# Mutations at the interface of a nanobody with thioredoxin

The target is thioredoxin from Verrucomicrobiota.

Target sequence (possibly a single domain of the protein): MNESTASVKHIAQGEFPVEVTQAAGPSAVDFYATWCGPCRVLSPMLDKLAEPLAGKIKFFKVNVDESPALAQNFQIQAIPTVLLFKDGKLVDRITGLPAEADLKARLEALAAGK

Starting nanobody, numbered sequentially along the chain: QVQLQESGGGLVQAGGSLRLSCAASEHIFSNSALGWFRQAPGKEREFVAAISRSGGSTYYADSVKGRFTISRDNAKRTQYLQMSSLKPEDTAVYYCAARLSRGSDDYYYFIFYWGQGTQVTVSS

Modelled complex:
Amino acid sequence: MNESTASVKHIAQGEFPVEVTQAAGPSAVDFYATWCGPCRVLSPMLDKLAEPLAGKIKFFKVNVDESPALAQNFQIQAIPTVLLFKDGKLVDRITGLPAEADLKARLEALAAGK
Amino acid sequence: QVQLQESGGGLVQAGGSLRLSCAASEHIFSNSALGWFRQAPGKEREFVAAISRSGGSTYYADSVKGRFTISRDNAKRTQYLQMSSLKPEDTAVYYCAARLSRGSDDYYYFIFYWGQGTQVTVSS
């Protein structure tokens, strides 16, 4: 499992405020662990969906073993979980492995400001 | 029933050392990532240290790196936080924590356990 890809940047506890909660615009954050089978299915799905949305949504991933305080602070009760932020505010939470079409629609809505 | 129990807190002079212990039930200990958090009066609870379920990886807050060491003893079902070069800023209630993971085909869910806390006071 790669920590970062061209479209999805790996971040940890110290980077999260500046990259996500203090940043303007939309962000999507994938909370995962390397041992999590369904997380390994979601990762390439996100990579694919992130490419056409580059420049419109910033994509990040957070390893919950590496950053347990982030997982606690956002009440991550299951993985994978994708949190969607707009202007630093949490606006959507996708728990578990979603259908690709559902994830695409929610990301497109985020990009459109909905 | 108490599932995590801290011990080893107390009063210590600046520059001193202290070892915190946290005993856990077998099920929690064997199946969890383990860690320590602390909370000073009037401040938010902050992460101190974590150790993976396997024991192969450890993580530390920047403020304690090089001074604190987390470890686990599988035979005693106990995790430890060895604190050295203590500063007055380390004064806080220290909480033992465990994150148990359970999985299905589509996700893994977490169960969080917290100890009652143990006071560490570092005098100048």

All structures and outcomes below are computed predictions, and none has been measured in an experiment.

## Trial 1: Y108S

With Y108S in CDR3, the modelled interface deteriorates sharply. In the starting design, which is the initial template, Y108 rests against target W35, C36 and P38 and forms a backbone hydrogen bond with target I79. The serine variant has no reliable pose, probably because so short a side chain cannot cover this largely nonpolar patch.

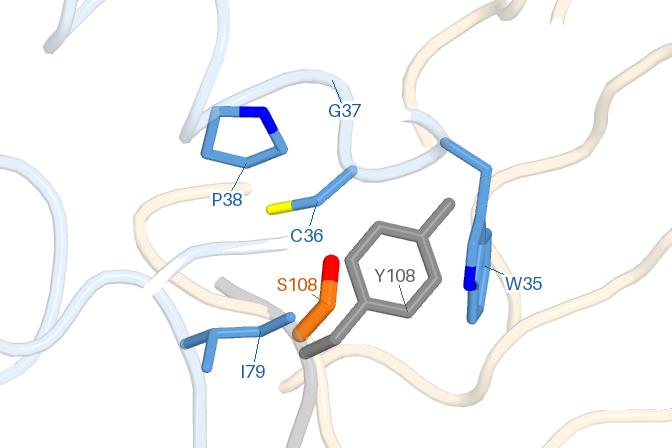
Y108S beside target W35, C36, P38 and I79, with the old side chain in gray, the new one in orange and target residues in blue. Each close-up shows one of several predicted models, with close polar atoms joined by dashes; a bond that most other predictions lack is treated as absent in the text.

## Trial 2: S101G, Y107E and F112L

The CDR3 combination S101G, Y107E and F112L is predicted to be harmful. In the template, S101 touches target W35, Y107 grazes the surface around target A78 and P80, and F112 lightly meets target I76. The variant cannot be placed with confidence. A charge beside nonpolar residues or a looser loop could be responsible, but the effects cannot be separated.

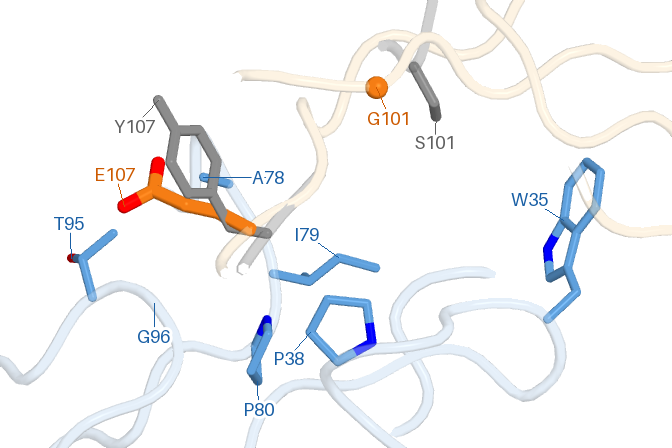
Y107E and S101G with target W35, P38, A78, I79 and P80.

## Trial 3: Y59W

The modelled interface deteriorates when Y59W is introduced in CDR2. Y59 lies against target D65 and E66, whereas the tryptophan variant has no dependable binding mode. The bulkier ring, which lacks a hydroxyl, may fit this acidic loop less well.

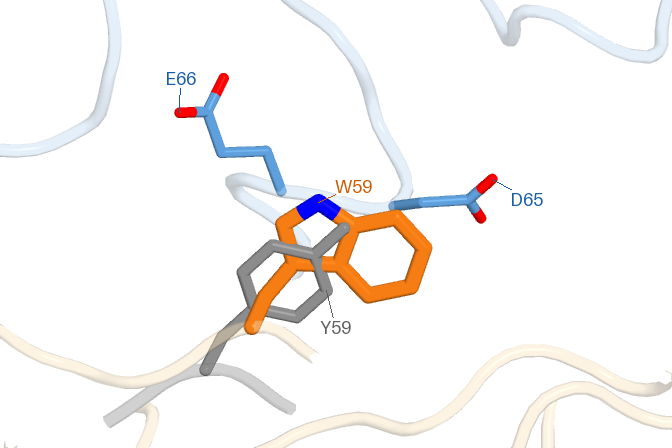
Y59W next to target D65 and E66.

## Trial 4: Y108N

Y108N is predicted to be harmful, and the pose becomes uncertain. A small polar amide is presumably a poor substitute for the ring that covers target W35, C36 and P38.

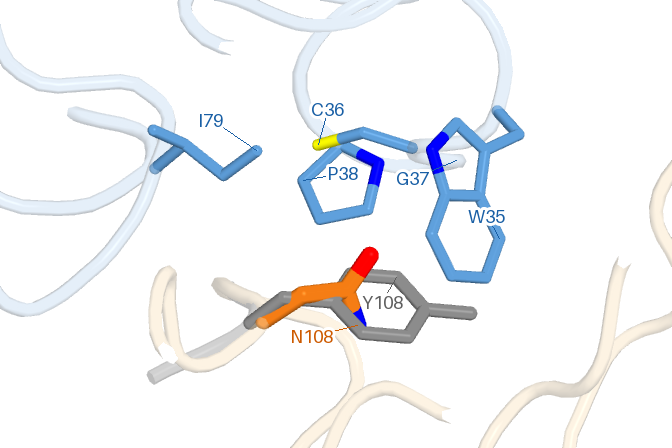
Y108N with target W35, C36, P38 and I79.

## Trial 5: F110W

On making F110W in CDR3, the modelled interface deteriorates. F110 sits among target V64, I76, Q77 and I79, and its backbone hydrogen-bonds to that of Q77. No credible pose emerges for tryptophan, which suggests that this hydrophobic site has little spare room.

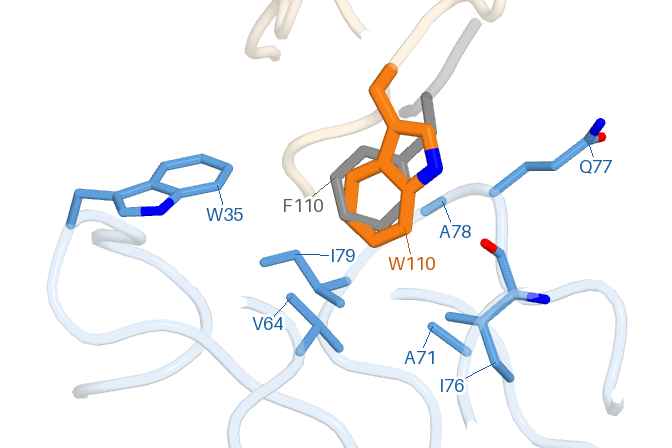
F110W among target V64, I76, Q77 and I79.

## Trial 6: Y108R

Y108R is predicted to be very harmful, leaving no trustworthy pose. Arginine is long enough to reach the surface that tyrosine covers, but target W35, C36 and P38 offer no countercharge.

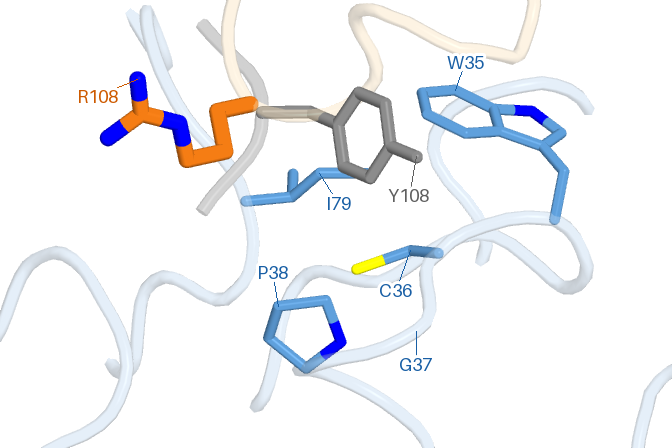
Y108R beside target W35, C36, P38 and I79.

## Trial 7: Y108K

The mutation Y108K makes the modelled interface deteriorate severely. Again, the nanobody has no well-defined placement. A flexible, charged chain appears unable to replace the flat ring against target W35 and P38.

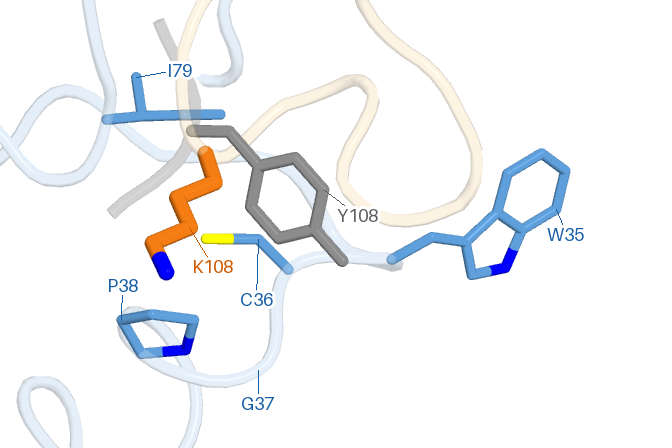
Y108K alongside target W35, C36, P38 and I79.

## Trial 8: F110Y

F110Y is predicted to be strongly harmful. It adds only a hydroxyl to the ring lodged against target V64, I76 and I79, yet the pose is no longer reliable. That hydroxyl may crowd the site or be buried without a hydrogen-bonding partner.

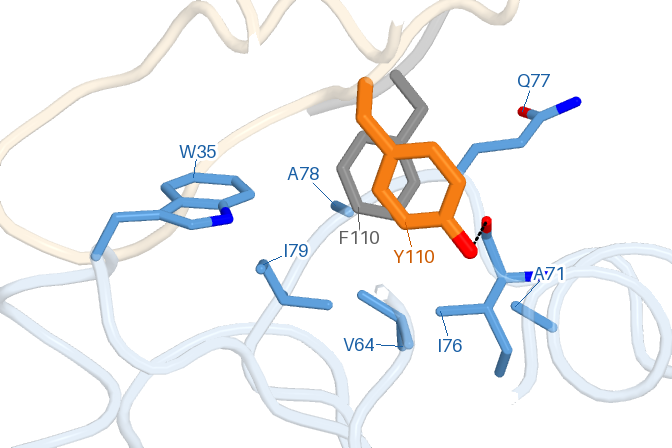
F110Y with target V64, I76, Q77 and I79.

## Trial 9: D106G

With D106G in CDR3, the modelled interface improves greatly. Aspartate and glycine both form a backbone hydrogen bond with target L97, so the contacts do not explain the gain. Glycine may let the loop adopt a more comfortable conformation, and it removes a charge near a nonpolar surface. This variant becomes the template.

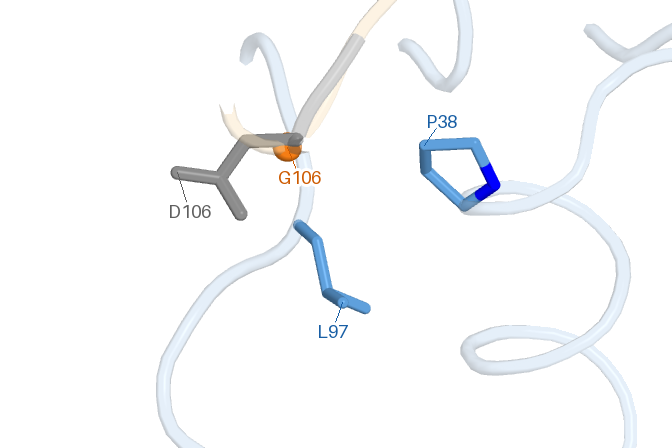
D106G near target P38 and L97.

## Trial 10: F112Y

F112Y is predicted to be harmless, though it brings no clear benefit. Where phenylalanine only brushes target I76, tyrosine hydrogen-bonds to its backbone, and nanobody R99 gains a contact with target V64. The new bond may merely repay the cost of taking the hydroxyl out of water. The mutation is not kept.

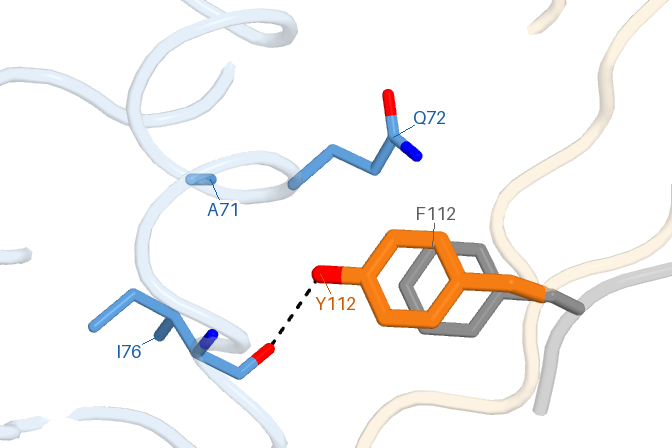
F112Y beside target A71, Q72 and I76.

## Trial 11: G106L

The modelled interface deteriorates with G106L. The backbone hydrogen bond to target L97 persists, and leucine adds no packing. Since an uncharged side chain also does worse than glycine, the advantage of glycine probably involves size or backbone freedom.

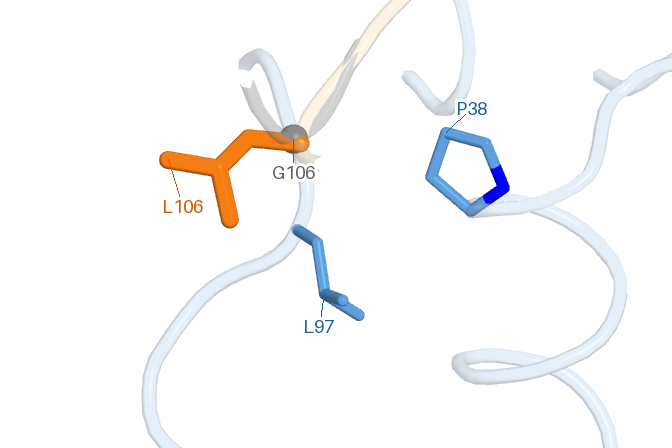
G106L near target P38 and L97.

## Trial 12: Y59L, S101R and G106F

Together, Y59L, S101R and G106F are predicted to be highly harmful. They remove the ring lying on target D65 and E66, put a long cation by target W35, and add bulk near target L97. The resulting pose is uncertain, and this trial cannot apportion the loss.

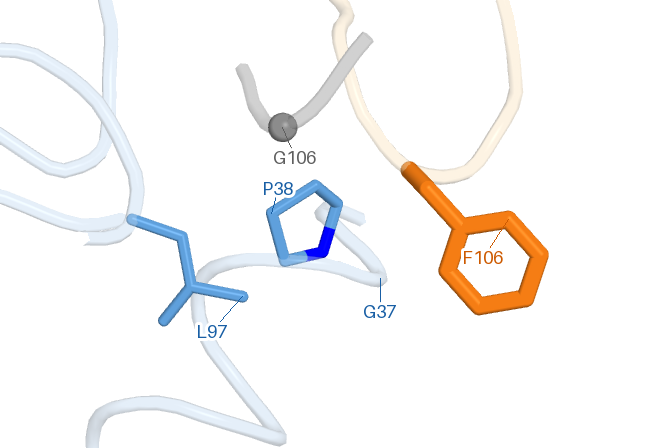
G106F with target G37, P38 and L97, the variant being superimposed on the template's pose.

## Trial 13: Y59K, Y108V and F110M

Under Y59K, Y108V and F110M, the modelled interface deteriorates markedly. K59 forms a salt bridge with target E66 but loses the contact with D65. V108 still touches target W35 but not C36 or P38, while M110 packs against target V64 and I79 but no longer I76 or Q77. Both CDR3 positions keep their backbone hydrogen bonds.

Elsewhere, framework F47 shifts from target P68 and A69 to E66, and nanobody R99 loses its hydrogen bond to target V64 while gaining contact with W35. The salt bridge and retained backbone pairing seem insufficient to offset these combined changes.

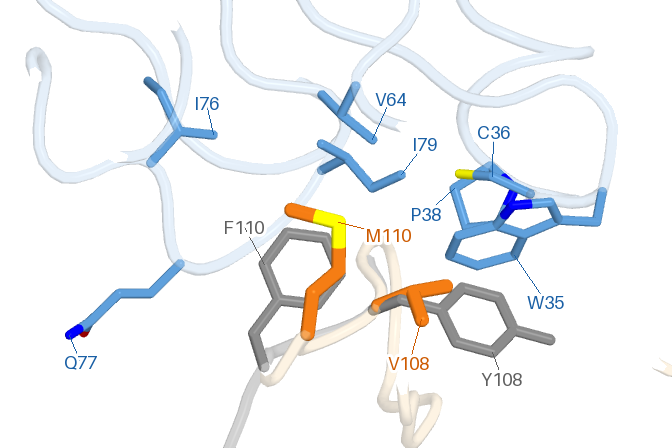
Y108V and F110M with target W35, C36, P38, V64, I76, Q77 and I79.

## Trial 14: Y59R, Y107I and F110T

The set Y59R, Y107I and F110T is predicted to be very harmful. It replaces the aromatic rings that touch target E66, A78 and I79, respectively, and yields no convincing pose. Threonine is plausibly too small and polar for the F110 site, although its effect is not isolated.

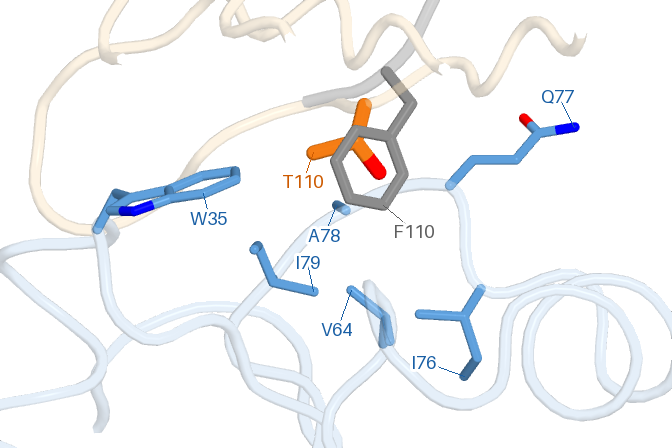
F110T among target V64, I76, Q77 and I79.

## Trial 15: G106F

With G106F alone, the modelled interface deteriorates substantially. The backbone bond to target L97 survives, but the ring gains no packing and framework F47 loses contact with target A69. Bulk here may disturb how the nanobody sits, and this mutation could account for much of the loss in trial 12.

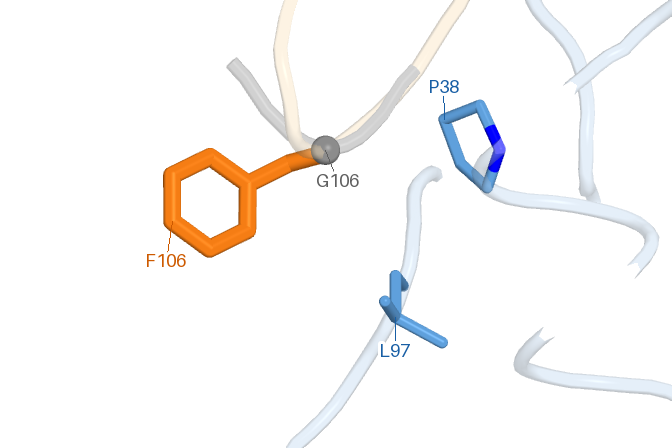
G106F near target P38 and L97.

## Trial 16: Y59M, S101M and Y108N

Combining Y59M, S101M and Y108N is predicted to be severely harmful, with no reliable pose. The mutations alter the template's contacts with target D65 and E66 and with the patch around target W35. Y108N, unfavorable alone in trial 4, probably contributes, while the roles of the methionines are unresolved.

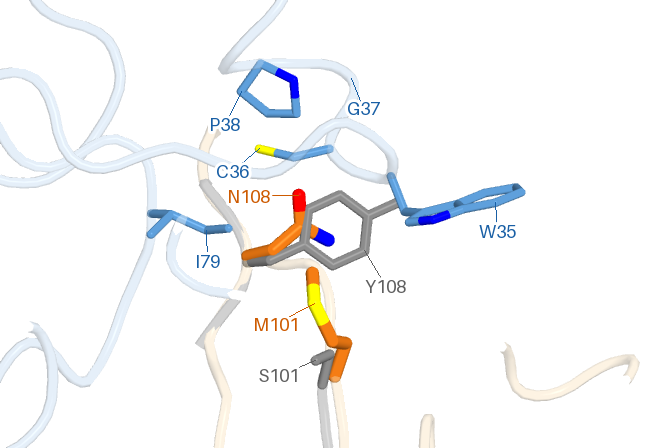
Y108N and S101M with target W35, C36, P38 and I79.

## Trial 17: Y109R, F110L and F112Y

When Y109R, F110L and F112Y are made together in CDR3, the modelled interface improves. R109, like the tyrosine before it, only skims target Q77 and A78. L110 retains the backbone bond to target Q77 and packs against Q77 and I79, giving up V64 and I76. Y112 hydrogen-bonds to the backbone of target I76, and framework F47 loses contact with target A69.

Leucine may suit a tight hydrophobic site, but no single mutation can be credited, and F112Y alone made little difference. All three enter the template.

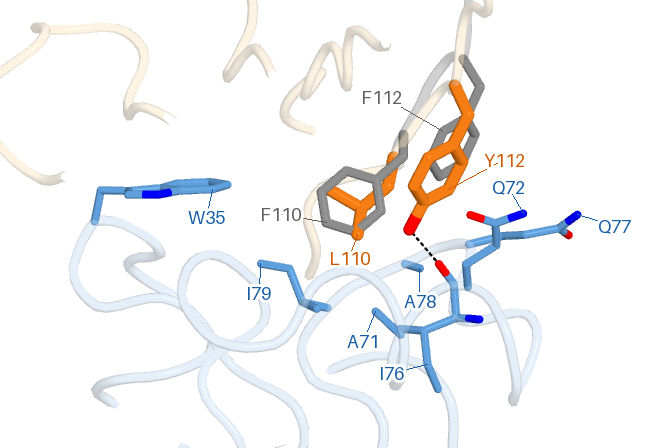
F110L and F112Y with target W35, Q72, I76, Q77 and I79.

## Trial 18: S101K, Y107W and Y108F

S101K, Y107W and Y108F are jointly predicted to be strongly harmful. They place a charge by target W35, enlarge the ring on target A78, and remove the hydroxyl from the ring on target C36 and P38. The pose is uncertain, and whether phenylalanine alone could serve at position 108 remains open.

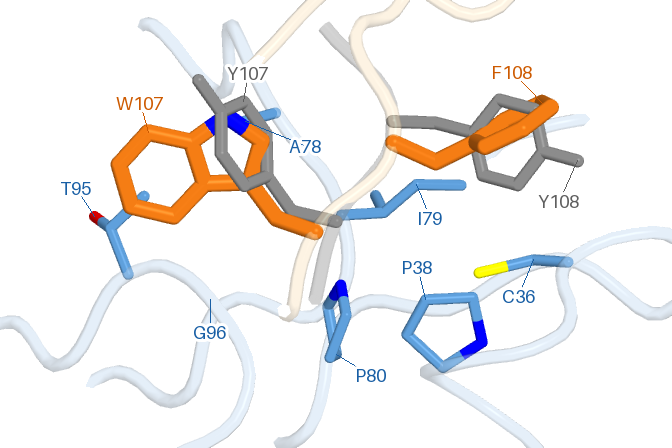
Y108F and Y107W with target C36, P38, A78, I79 and P80.

## Trial 19: A50P

The modelled interface improves with A50P in CDR2. Alanine makes only glancing contact with target D65 and P68, whereas proline packs against target E66. Framework E44 gains a hydrogen bond to target Q13 and a contact with G14, and framework F47 moves from target P68 to E66. Nanobody F37 and Y59 lose contact with target A69 and D65, respectively. These scattered changes suggest that the rigid proline reseats the nanobody. The mutation is kept.

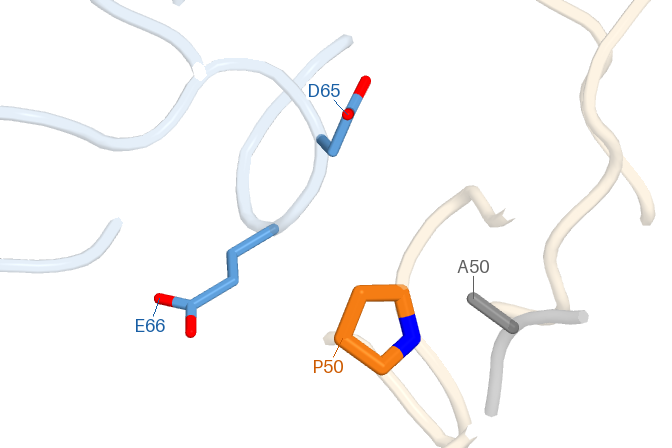
A50P beside target D65 and E66, with the previous nanobody superimposed on the new pose.

## Final design

The best design carries A50P, D106G, Y109R, F110L and F112Y. Its interface is modelled with confidence and is predicted to be much better than that of the starting nanobody.

Final sequence: QVQLQESGGGLVQAGGSLRLSCAASEHIFSNSALGWFRQAPGKEREFVAPISRSGGSTYYADSVKGRFTISRDNAKRTQYLQMSSLKPEDTAVYYCAARLSRGSDGYYRLIYYWGQGTQVTVSS

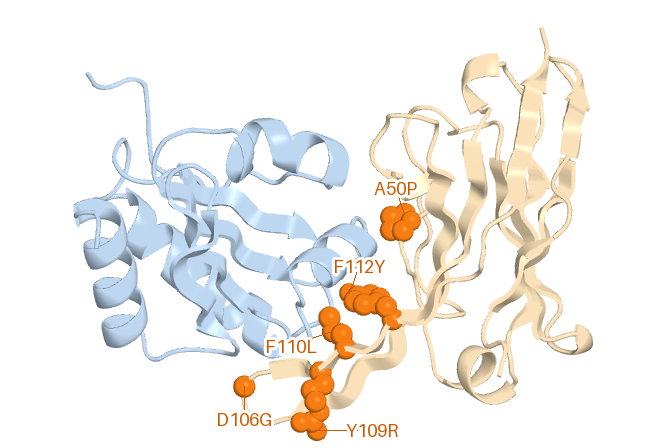
The final complex, with the target in pale blue, the nanobody in pale orange and side chains that differ from the start as orange spheres.

## What the predictions favor

The predictions favor a CDR3 that pairs its backbone with target L97, I79 and Q77 through positions 106, 108 and 110. Glycine is preferred at 106, and tyrosine at 108, where it covers target W35, C36 and P38. Position 110 suits a moderately sized hydrophobic residue, either phenylalanine or, alongside R109 and Y112, leucine. In the final model, L110 touches target W35 and I79.

Around this core, nanobody R99 forms a salt bridge with target D65, and nanobody F47, P50 and Y59 surround target E66. Nanobody F37, Y112 and W114 cover the target helix spanning P68 to Q72, while E44 reaches target Q13. Of these supporting positions, single mutations favor proline over alanine at 50 and tyrosine over tryptophan at 59.

The predictions argue against aspartate or bulky side chains at 106, small polar or positively charged residues at 108, and rings larger than phenylalanine's at 110.